The target was a DUF6848 domain-containing protein from Nitratidesulfovibrio, possibly one domain of it: MSTTPKHSDDDTSTPETGGYATFEHSWTDRWADTEVSVSYRFRRPTPTHIKRMQATAHRNPAQAARALILDVIHPDDRATFQSDAETYPGIVTTMSAALIKAVGLGDLGN

The starting binder was an antibody Fv, with a heavy and a light variable domain: VH: EVQLEQSGAELMKPGASVKISCKATGYTITDHMLEWIKQRPGHSLEWIGEIFAKLDVEYYNEKVKGKVTFTADASSNTAYMQLSSLTSEDSAVYYCARMADWEYYWGQGTTLTVSS VL: DIELTQSPATLSVTPGDSVSLSCRASQSIDKNLHWYQQKSHESPRLLIKYASTLVSGIPSRFSGSGSGTDFTLSINSVETEDFGVYFCQQDYDAPLTFGGGTKLDIK

Predicted starting complex, target first:
Amino acid sequence: MSTTPKHSDDDTSTPETGGYATFEHSWTDRWADTEVSVSYRFRRPTPTHIKRMQATAHRNPAQAARALILDVIHPDDRATFQSDAETYPGIVTTMSAALIKAVGLGDLGN
Amino acid sequence: EVQLEQSGAELMKPGASVKISCKATGYTITDHMLEWIKQRPGHSLEWIGEIFAKLDVEYYNEKVKGKVTFTADASSNTAYMQLSSLTSEDSAVYYCARMADWEYYWGQGTTLTVSS
Amino acid sequence: DIELTQSPATLSVTPGDSVSLSCRASQSIDKNLHWYQQKSHESPRLLIKYASTLVSGIPSRFSGSGSGTDFTLSINSVETEDFGVYFCQQDYDAPLTFGGGTKLDIK
């Protein structure tokens, strides 16, 4: 595959450096009979991000999950995620669970 | 153009309360995480805490437990930090800042002087 | 809390010199280390984020390196506008913390 190296001096606006990973999810929307796919880039959650989420979770778990996602989502993907979540609110749960699982928290033995 | 404009300098007596404002231009302040930072003369910067008002997220440094309260008003696009029971240790410059990925805007600072 | 130790506390140089400023974290913070410049009576200005990513609008003579516990801010050929105080800041684990600063002075 051809290389696409970043030009250090001219590419200061791109946020790709620092370890974004792509998380994808697709499903069938049975009411619209369509295949839906979403893809977002997230930074690795840090202890700060987990502490923020935990501080809110017992008060409002849905907002805690959304806050985690918005804390680590790539800036260019933020508006798309928010729009997608208005149509498909379940992606908030799906993406927050995927992020938590990716840093070592998941269903034990399942 | 994104800007954070803070309220002017305050001269207060011990025991009083003060409310410092941070008005955003160029974006909706309640839609993003906002940080509050303290800097005493001759000291480094100290994180006070943060608010994401739309999501009802607030997180305070344990060192300021019970002293600081964050609020925000969407209609005026303004965030506030209230400090209570002021002491001379509260004399500092206070900043509001948006410090998230690729979005790094600081207010100009608000100087608070607490003297008897 | 994660302590950030900056050295040296003061660095006196002549314009045109190249310098390196150190920040050491008390535990690994991966690349979650950011560098600010603060001039007298001004708010901090972000220079480098995530250890090595130059912020848009910052001169290319500034660069950052490091990961884990040891981080370096480098200024290639210091200019008179570069004098001031430099802070490192981590956001790996709350509370967010700052280093004590390095003052860059004219010799």

The site lay mostly on helices, around Thr48, Lys51, Arg52, Thr56, Arg59 and Pro75, with Tyr20 and Arg43 contributed by strands. At the start, the light chain's CDR-L3 sat against the stretch from Thr46 to Lys51, while the heavy chain met Arg52 and the surface beyond it. Binder residues carry the prefix H: or L: and are numbered sequentially along each chain; unprefixed residues belong to the target. Every structure and binding effect here was computed, and none was measured.

## Round 1: H:100 and L:94

Variant H:A100G/L:A94I, scored against the target, gave a predicted gain in affinity and became the working design. Position H:100, in CDR-H3, made no lasting contact before or after. In CDR-L3, L:Ile94 kept the alanine's packing and backbone hydrogen bond with Thr48, but lost the bond to Lys51. The pose moved, and H:Tyr59 found the backbone of Lys51. The larger isoleucine may have covered Thr48 better, or glycine may have relaxed its loop; the two effects could not be separated.

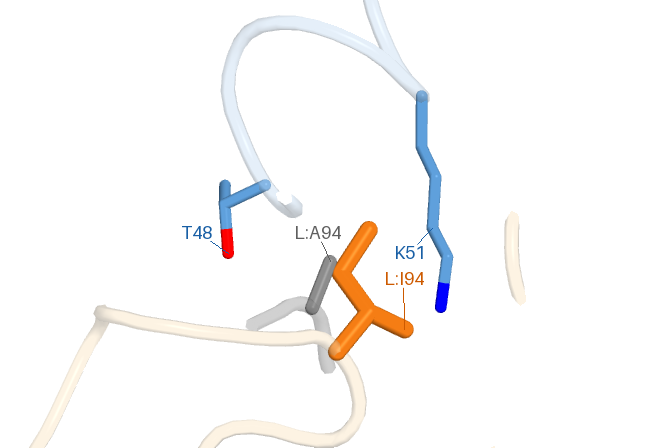
L:A94I beside Thr48 and Lys51, with the old side chain in gray, the new one in orange and target residues in blue. These views use one predicted model apiece and draw its polar contacts as dashes; only those that persist from model to model count as bonds in the text.

## Round 2: L:92 and L:96

In the L:Y92L/L:L96Y variant, the binder's predicted hold on the target was far weaker. L:Tyr92 had lain against Thr46 and Pro47, its backbone hydrogen-bonded to Thr46 and Thr48, whereas L:Leu96 had only grazed Thr48. The variant could not be placed reliably, so its contacts were unknown. Losing the ring at L:92 or crowding L:96 could each have been responsible.

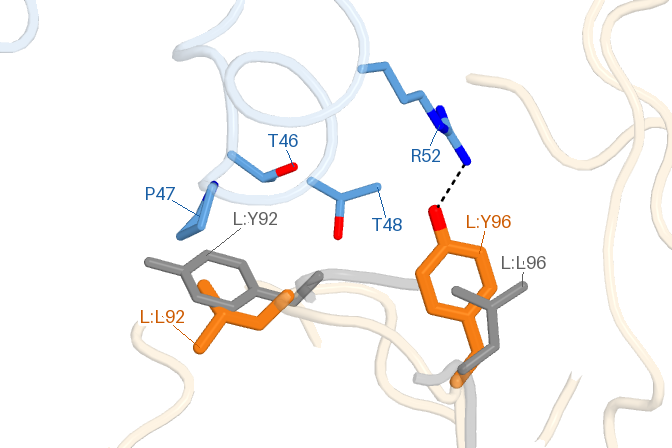
L:Y92L/L:L96Y with Thr46, Pro47, Thr48 and Arg52.

## Round 3: H:56 and L:92

When H:D56Y/L:Y92W was applied, predicted binding stayed about flat, and the working design stood. L:Trp92 reproduced the tyrosine's contacts, suggesting that another aromatic ring could serve against Pro47. In CDR-H2, H:Tyr56 exchanged the aspartate's backbone hydrogen bond to Arg59 for packing against Arg59 and Asn60.

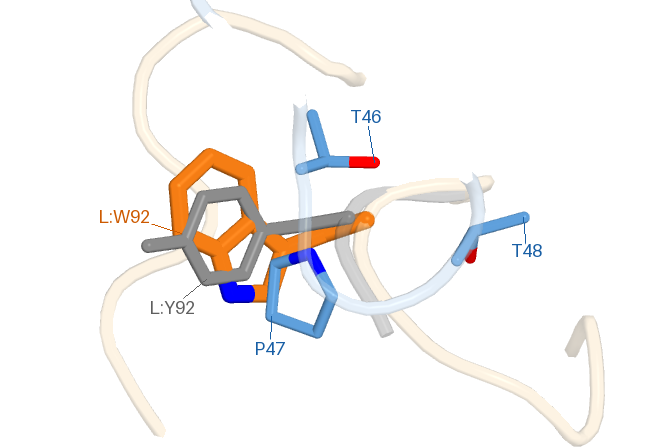
L:Y92W with Thr46, Pro47 and Thr48.

## Round 4: L:50 and L:91

The L:Y50M/L:D91V variant's affinity was estimated to be lower than that of the working design. L:Met50, in CDR-L2, still leaned on Arg43 as the tyrosine had. L:Val91, however, lost the aspartate's backbone hydrogen bond to Thr48 and merely brushed Thr46 and Thr48. The binder shifted, and L:Asn32 gained a hydrogen bond to Arg43. Loosening the grip on Thr48 was a plausible cost.

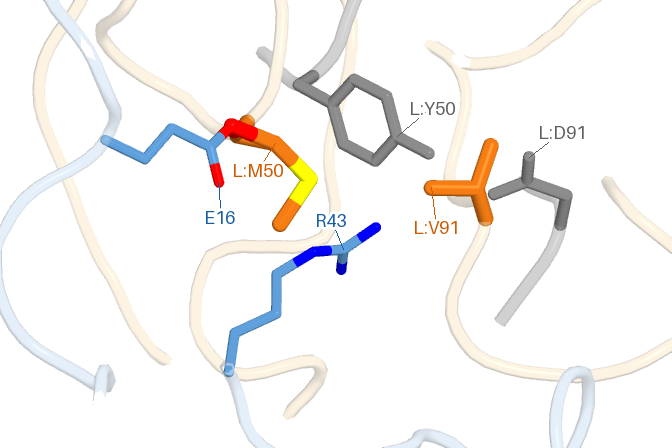
L:Y50M/L:D91V with Glu16 and Arg43.

## Round 5: L:92 and L:96

What L:Y92T/L:L96F did to predicted binding was reduce it. L:Thr92 preserved the backbone hydrogen bonds but no longer packed against Thr46 and Pro47. L:Phe96 made fuller contact with Thr48 than leucine had, while H:Asp56 lost its bond to Arg59 and H:Tyr59 came away from Ala55. Backbone bonds at L:92 thus seemed insufficient on their own, although the phenylalanine may have shared the blame.

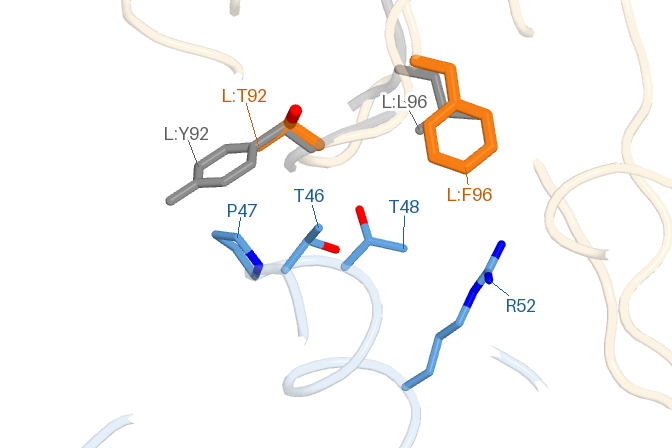
L:Y92T/L:L96F with Thr46, Pro47, Thr48 and Arg52.

## Round 6: L:92 and L:93

Variant L:Y92S/L:D93S showed a large predicted loss in affinity. L:Asp93 had touched Pro47, bonded to Thr48 through its backbone and formed a salt bridge with Lys51. No trustworthy arrangement emerged for the variant. Two serines removed both a ring and a charge, and probably left this loop too little surface to offer.

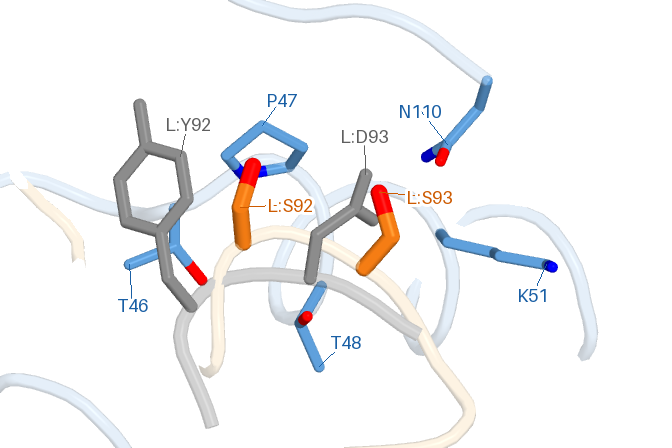
L:Y92S/L:D93S with Thr46, Pro47, Thr48, Lys51 and Asn110.

## Round 7: H:101 and L:93

With H:D101R/L:D93Y, the binder's modelled hold was far weaker. H:Asp101, in CDR-H3, had sat at the edge of contact with Arg43 and Asp71. Again the position of the binder was too uncertain to read. An arginine near Arg43 might have been repelled, and tyrosine at L:93 gave up the charge pairing with Lys51, but neither explanation was isolated.

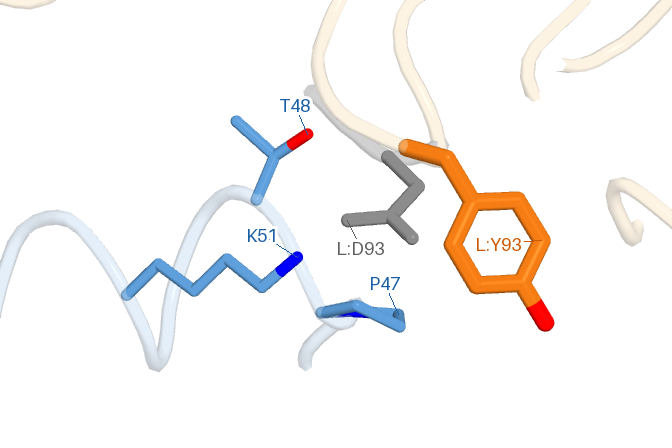
L:D93Y with Pro47, Thr48 and Lys51, the variant laid onto the earlier design's pose.

## Round 8: H:35 and L:96

Applying H:E35A/L:L96N sent predicted binding down. H:Glu35, in CDR-H1, had formed a salt bridge with Arg52, and alanine made no stable contact in its place. L:Asn96 only skimmed Thr48 and Arg52, and the pose changed. An arginine within an interface generally benefits from acidic partners, so the missing bridge was the likeliest cause.

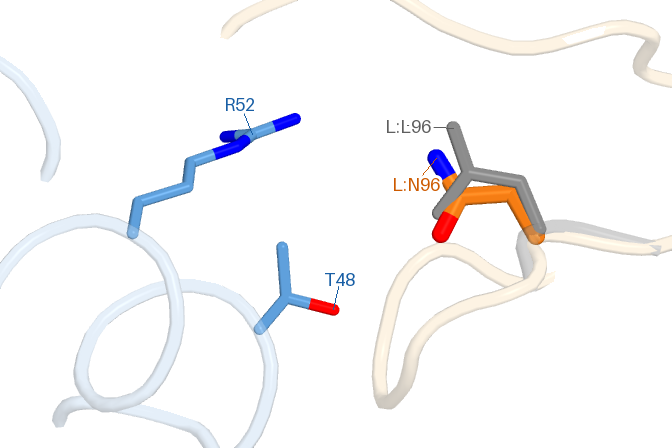
L:L96N with Thr48 and Arg52, the old binder laid onto the new pose.

## Round 9: H:55 and L:91

The affinity of H:L55I/L:D91E was estimated to fall below that of the working design. In CDR-H2, H:Ile55 kept the leucine's packing against Thr56 and Gln63 and added Asn60, but lost the backbone hydrogen bond to Arg59. L:Glu91 retained the bond to Thr48 and reached Arg52 with a new salt bridge. The pose shifted as well. An extra charge pair evidently did not guarantee a better prediction.

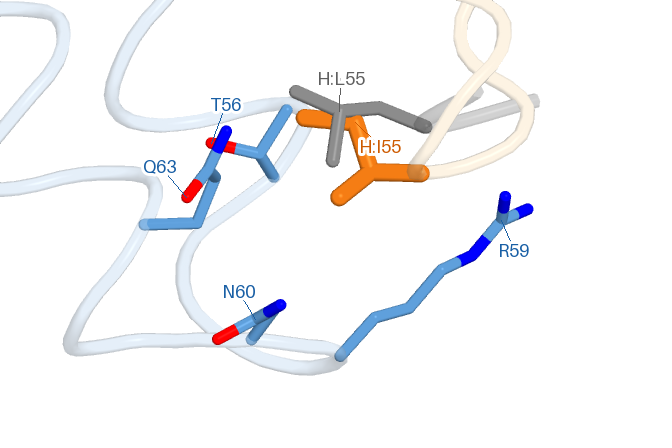
H:L55I with Thr56, Arg59, Asn60 and Gln63.

## Round 10: H:33 and H:102

The predicted effect of H:M33W/H:W102Y was to improve binding, and both substitutions entered the working design. In CDR-H1, H:Trp33 covered Arg52 as methionine had and extended to Thr56. In CDR-H3, tryptophan had rested only on Pro75; H:Tyr102 kept that contact, packed against Tyr20 and hydrogen-bonded to Tyr20 and Arg43. The binder settled into a different pose. A broad ring suits the flat face of an arginine, and a hydroxyl suits polar neighbours, so either substitution could have helped.

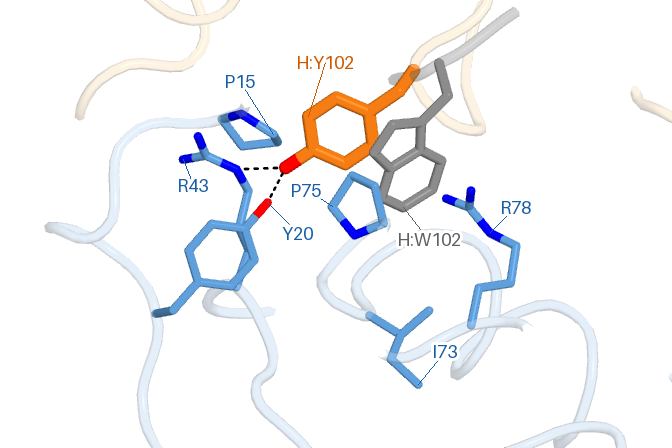
H:W102Y with Pro15, Tyr20, Arg43, Ile73, Pro75 and Arg78, the old binder laid onto the new pose.

## Round 11: L:50 and L:52

Variant L:Y50D/L:S52N gave essentially no change in predicted affinity and was not kept. L:Asp50 replaced packing against Arg43 with a salt bridge, and L:Asn52 lost the serine's faint contact with Glu16. H:Asp101 also paired with Arg43, while H:Tyr102 lost its hydrogen bond to that residue. Arg43 appeared to have traded partners at little net profit.

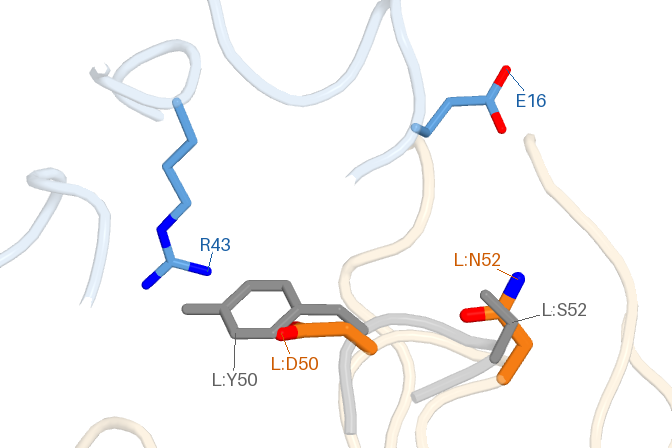
L:Y50D/L:S52N with Glu16 and Arg43.

## Round 12: H:33 and H:57

In the H:W33Y/H:V57I variant, the predicted hold was about unchanged, so the working design remained. H:Tyr33 stayed on Arg52 but left Thr56 for Asp71, to which it hydrogen-bonded. In CDR-H2, H:Ile57 touched only Thr56, where valine had also met Ala55 and Arg59. As the pose adjusted, H:Asp56 gained a salt bridge to Arg59 and H:Leu55 lost its backbone bond there. Gains and losses seemed to cancel.

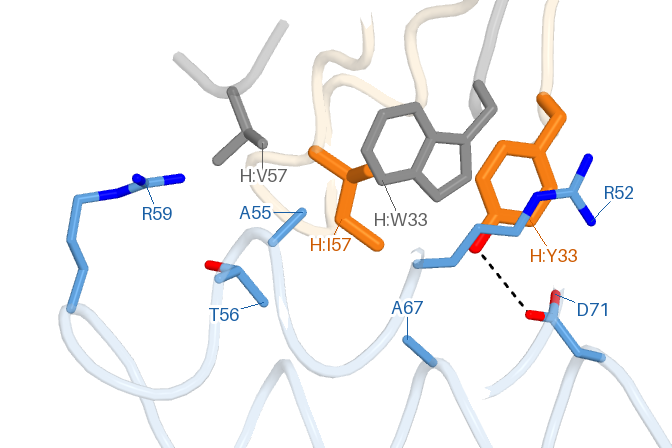
H:W33Y/H:V57I with Arg52, Ala55, Thr56, Arg59, Ala67 and Asp71.

## Round 13: L:50 and L:93

With L:Y50F/L:D93R applied, computed binding stayed roughly level, and neither substitution was carried forward. L:Phe50 lay against Arg43 without needing a hydroxyl. L:Arg93 lost the salt bridge to Lys51 but kept the contacts with Pro47 and Thr48, and elsewhere H:Glu103 paired with Arg78. The Lys51 bridge therefore looked dispensable here, making its loss an unlikely sole explanation for rounds 6 and 7.

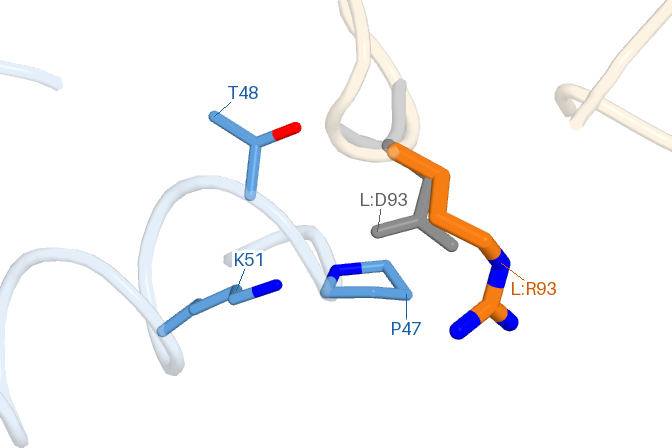
L:D93R with Pro47, Thr48 and Lys51.

## Round 14: H:55 and L:32

The H:L55F/L:N32T variant's estimated affinity was lower than the working design's. H:Phe55 matched the leucine's contacts with Thr56, Arg59, Asn60 and Gln63, and L:Thr32, in CDR-L1, remained as marginal to Thr46 as asparagine had been. The losses lay elsewhere: H:Trp33 and H:Val57 left Thr56, and H:Tyr59 stopped packing against Lys51. The bulkier ring may have held its neighbours off the helix.

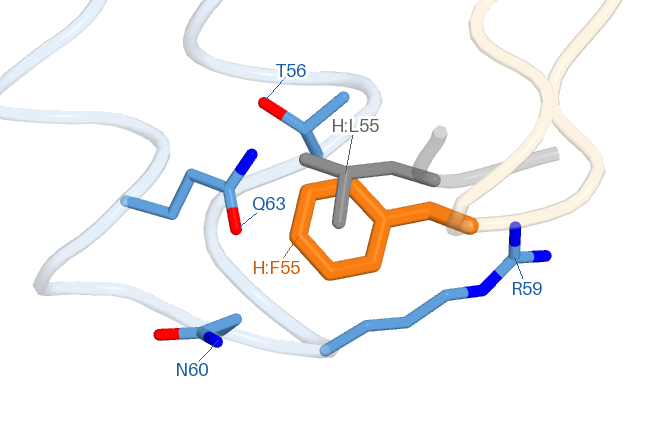
H:L55F with Thr56, Arg59, Asn60 and Gln63.

## Round 15: H:102 and L:32

What H:Y102D/L:N32S did to predicted binding was essentially nothing, and the working design was retained. H:Asp102 kept Pro75 but gave up the tyrosine's interactions with Tyr20 and Arg43. L:Ser32 still just grazed Thr46, and H:Tyr59 lost its packing against Lys51. The contacts did not explain the level result, but it suggested that the tyrosine's hydrogen bonds were not essential.

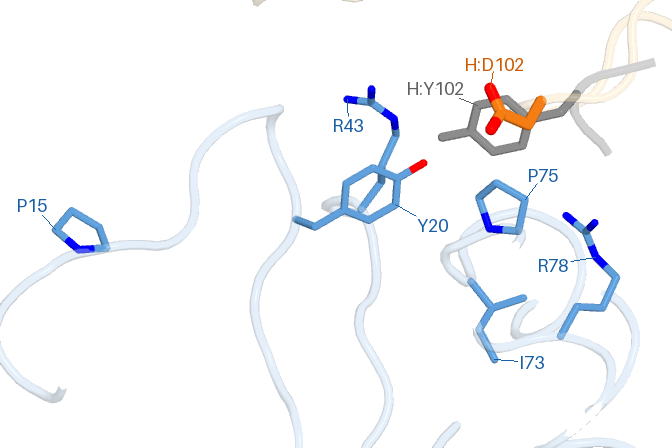
H:Y102D with Pro15, Tyr20, Arg43, Ile73, Pro75 and Arg78.

## Round 16: H:52 and H:102

Variant H:F52N/H:Y102R, scored against the target, gave a predicted gain in affinity and became the working design. Position H:52, in CDR-H2, had no persistent contact with either side chain. H:Arg102 gave up Tyr20 and Arg43, stayed against Pro75 and formed a salt bridge with Asp76. In the shifted pose, H:Asp101 hydrogen-bonded to Tyr20, H:Leu55 gained Ala67 and a backbone bond to Thr56, and H:Trp33 left Thr56. Reaching an acidic residue was an attractive explanation, though the asparagine may have helped CDR-H2 resettle.

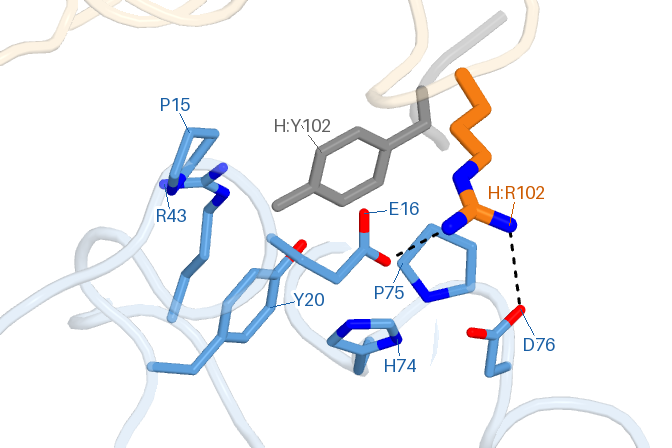
H:Y102R with Pro15, Glu16, Tyr20, Arg43, His74, Pro75 and Asp76.

## What the target wanted

This last working design was the best overall, carrying H:M33W/H:F52N/H:A100G/H:W102R/L:A94I. Its interface was modelled with confidence, and it was predicted to bind far better than the starting antibody.

Its sequence was: VH: EVQLEQSGAELMKPGASVKISCKATGYTITDHWLEWIKQRPGHSLEWIGEINAKLDVEYYNEKVKGKVTFTADASSNTAYMQLSSLTSEDSAVYYCARMGDREYYWGQGTTLTVSS VL: DIELTQSPATLSVTPGDSVSLSCRASQSIDKNLHWYQQKSHESPRLLIKYASTLVSGIPSRFSGSGSGTDFTLSINSVETEDFGVYFCQQDYDIPLTFGGGTKLDIK

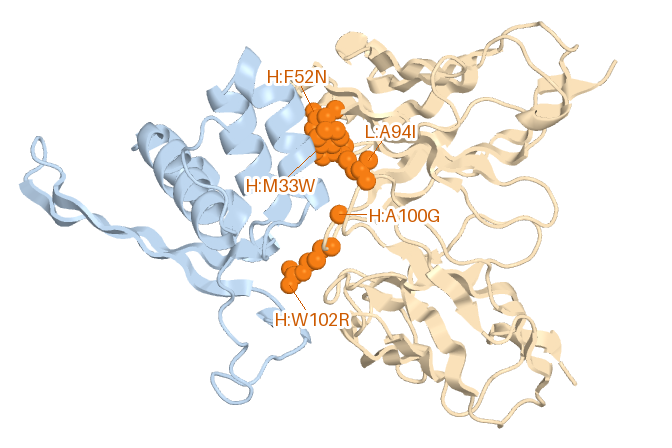
The whole final complex, with the target in pale blue, the binder in pale orange and the side chains that differ from the start as orange spheres.

Since substitutions always came in pairs, preferences at single positions remained inferences. The predictions favored a CDR-L3 whose backbone, from L:91 to L:94, bonded to Thr48, with tyrosine or tryptophan at L:92 against Pro47 and isoleucine at L:94. Around Arg52 they favored the acids H:Glu35 and H:Glu50, with an aromatic ring at H:33. Along the same helix, H:Leu55, H:Val57 and H:Tyr59 supplied packing, and H:Asp56 paired with Arg59. In CDR-H3, the favored combination was glycine at H:100, aspartate at H:101 for Tyr20 and Arg43, and arginine at H:102 for Pro75 and Asp76.

The predictions tolerated phenylalanine or aspartate at L:50 and arginine at L:93. They disfavored every variant that removed the ring at L:92, replaced L:Asp91, L:Leu96 or H:Leu55, stripped the acid from H:35, or put arginine at H:101.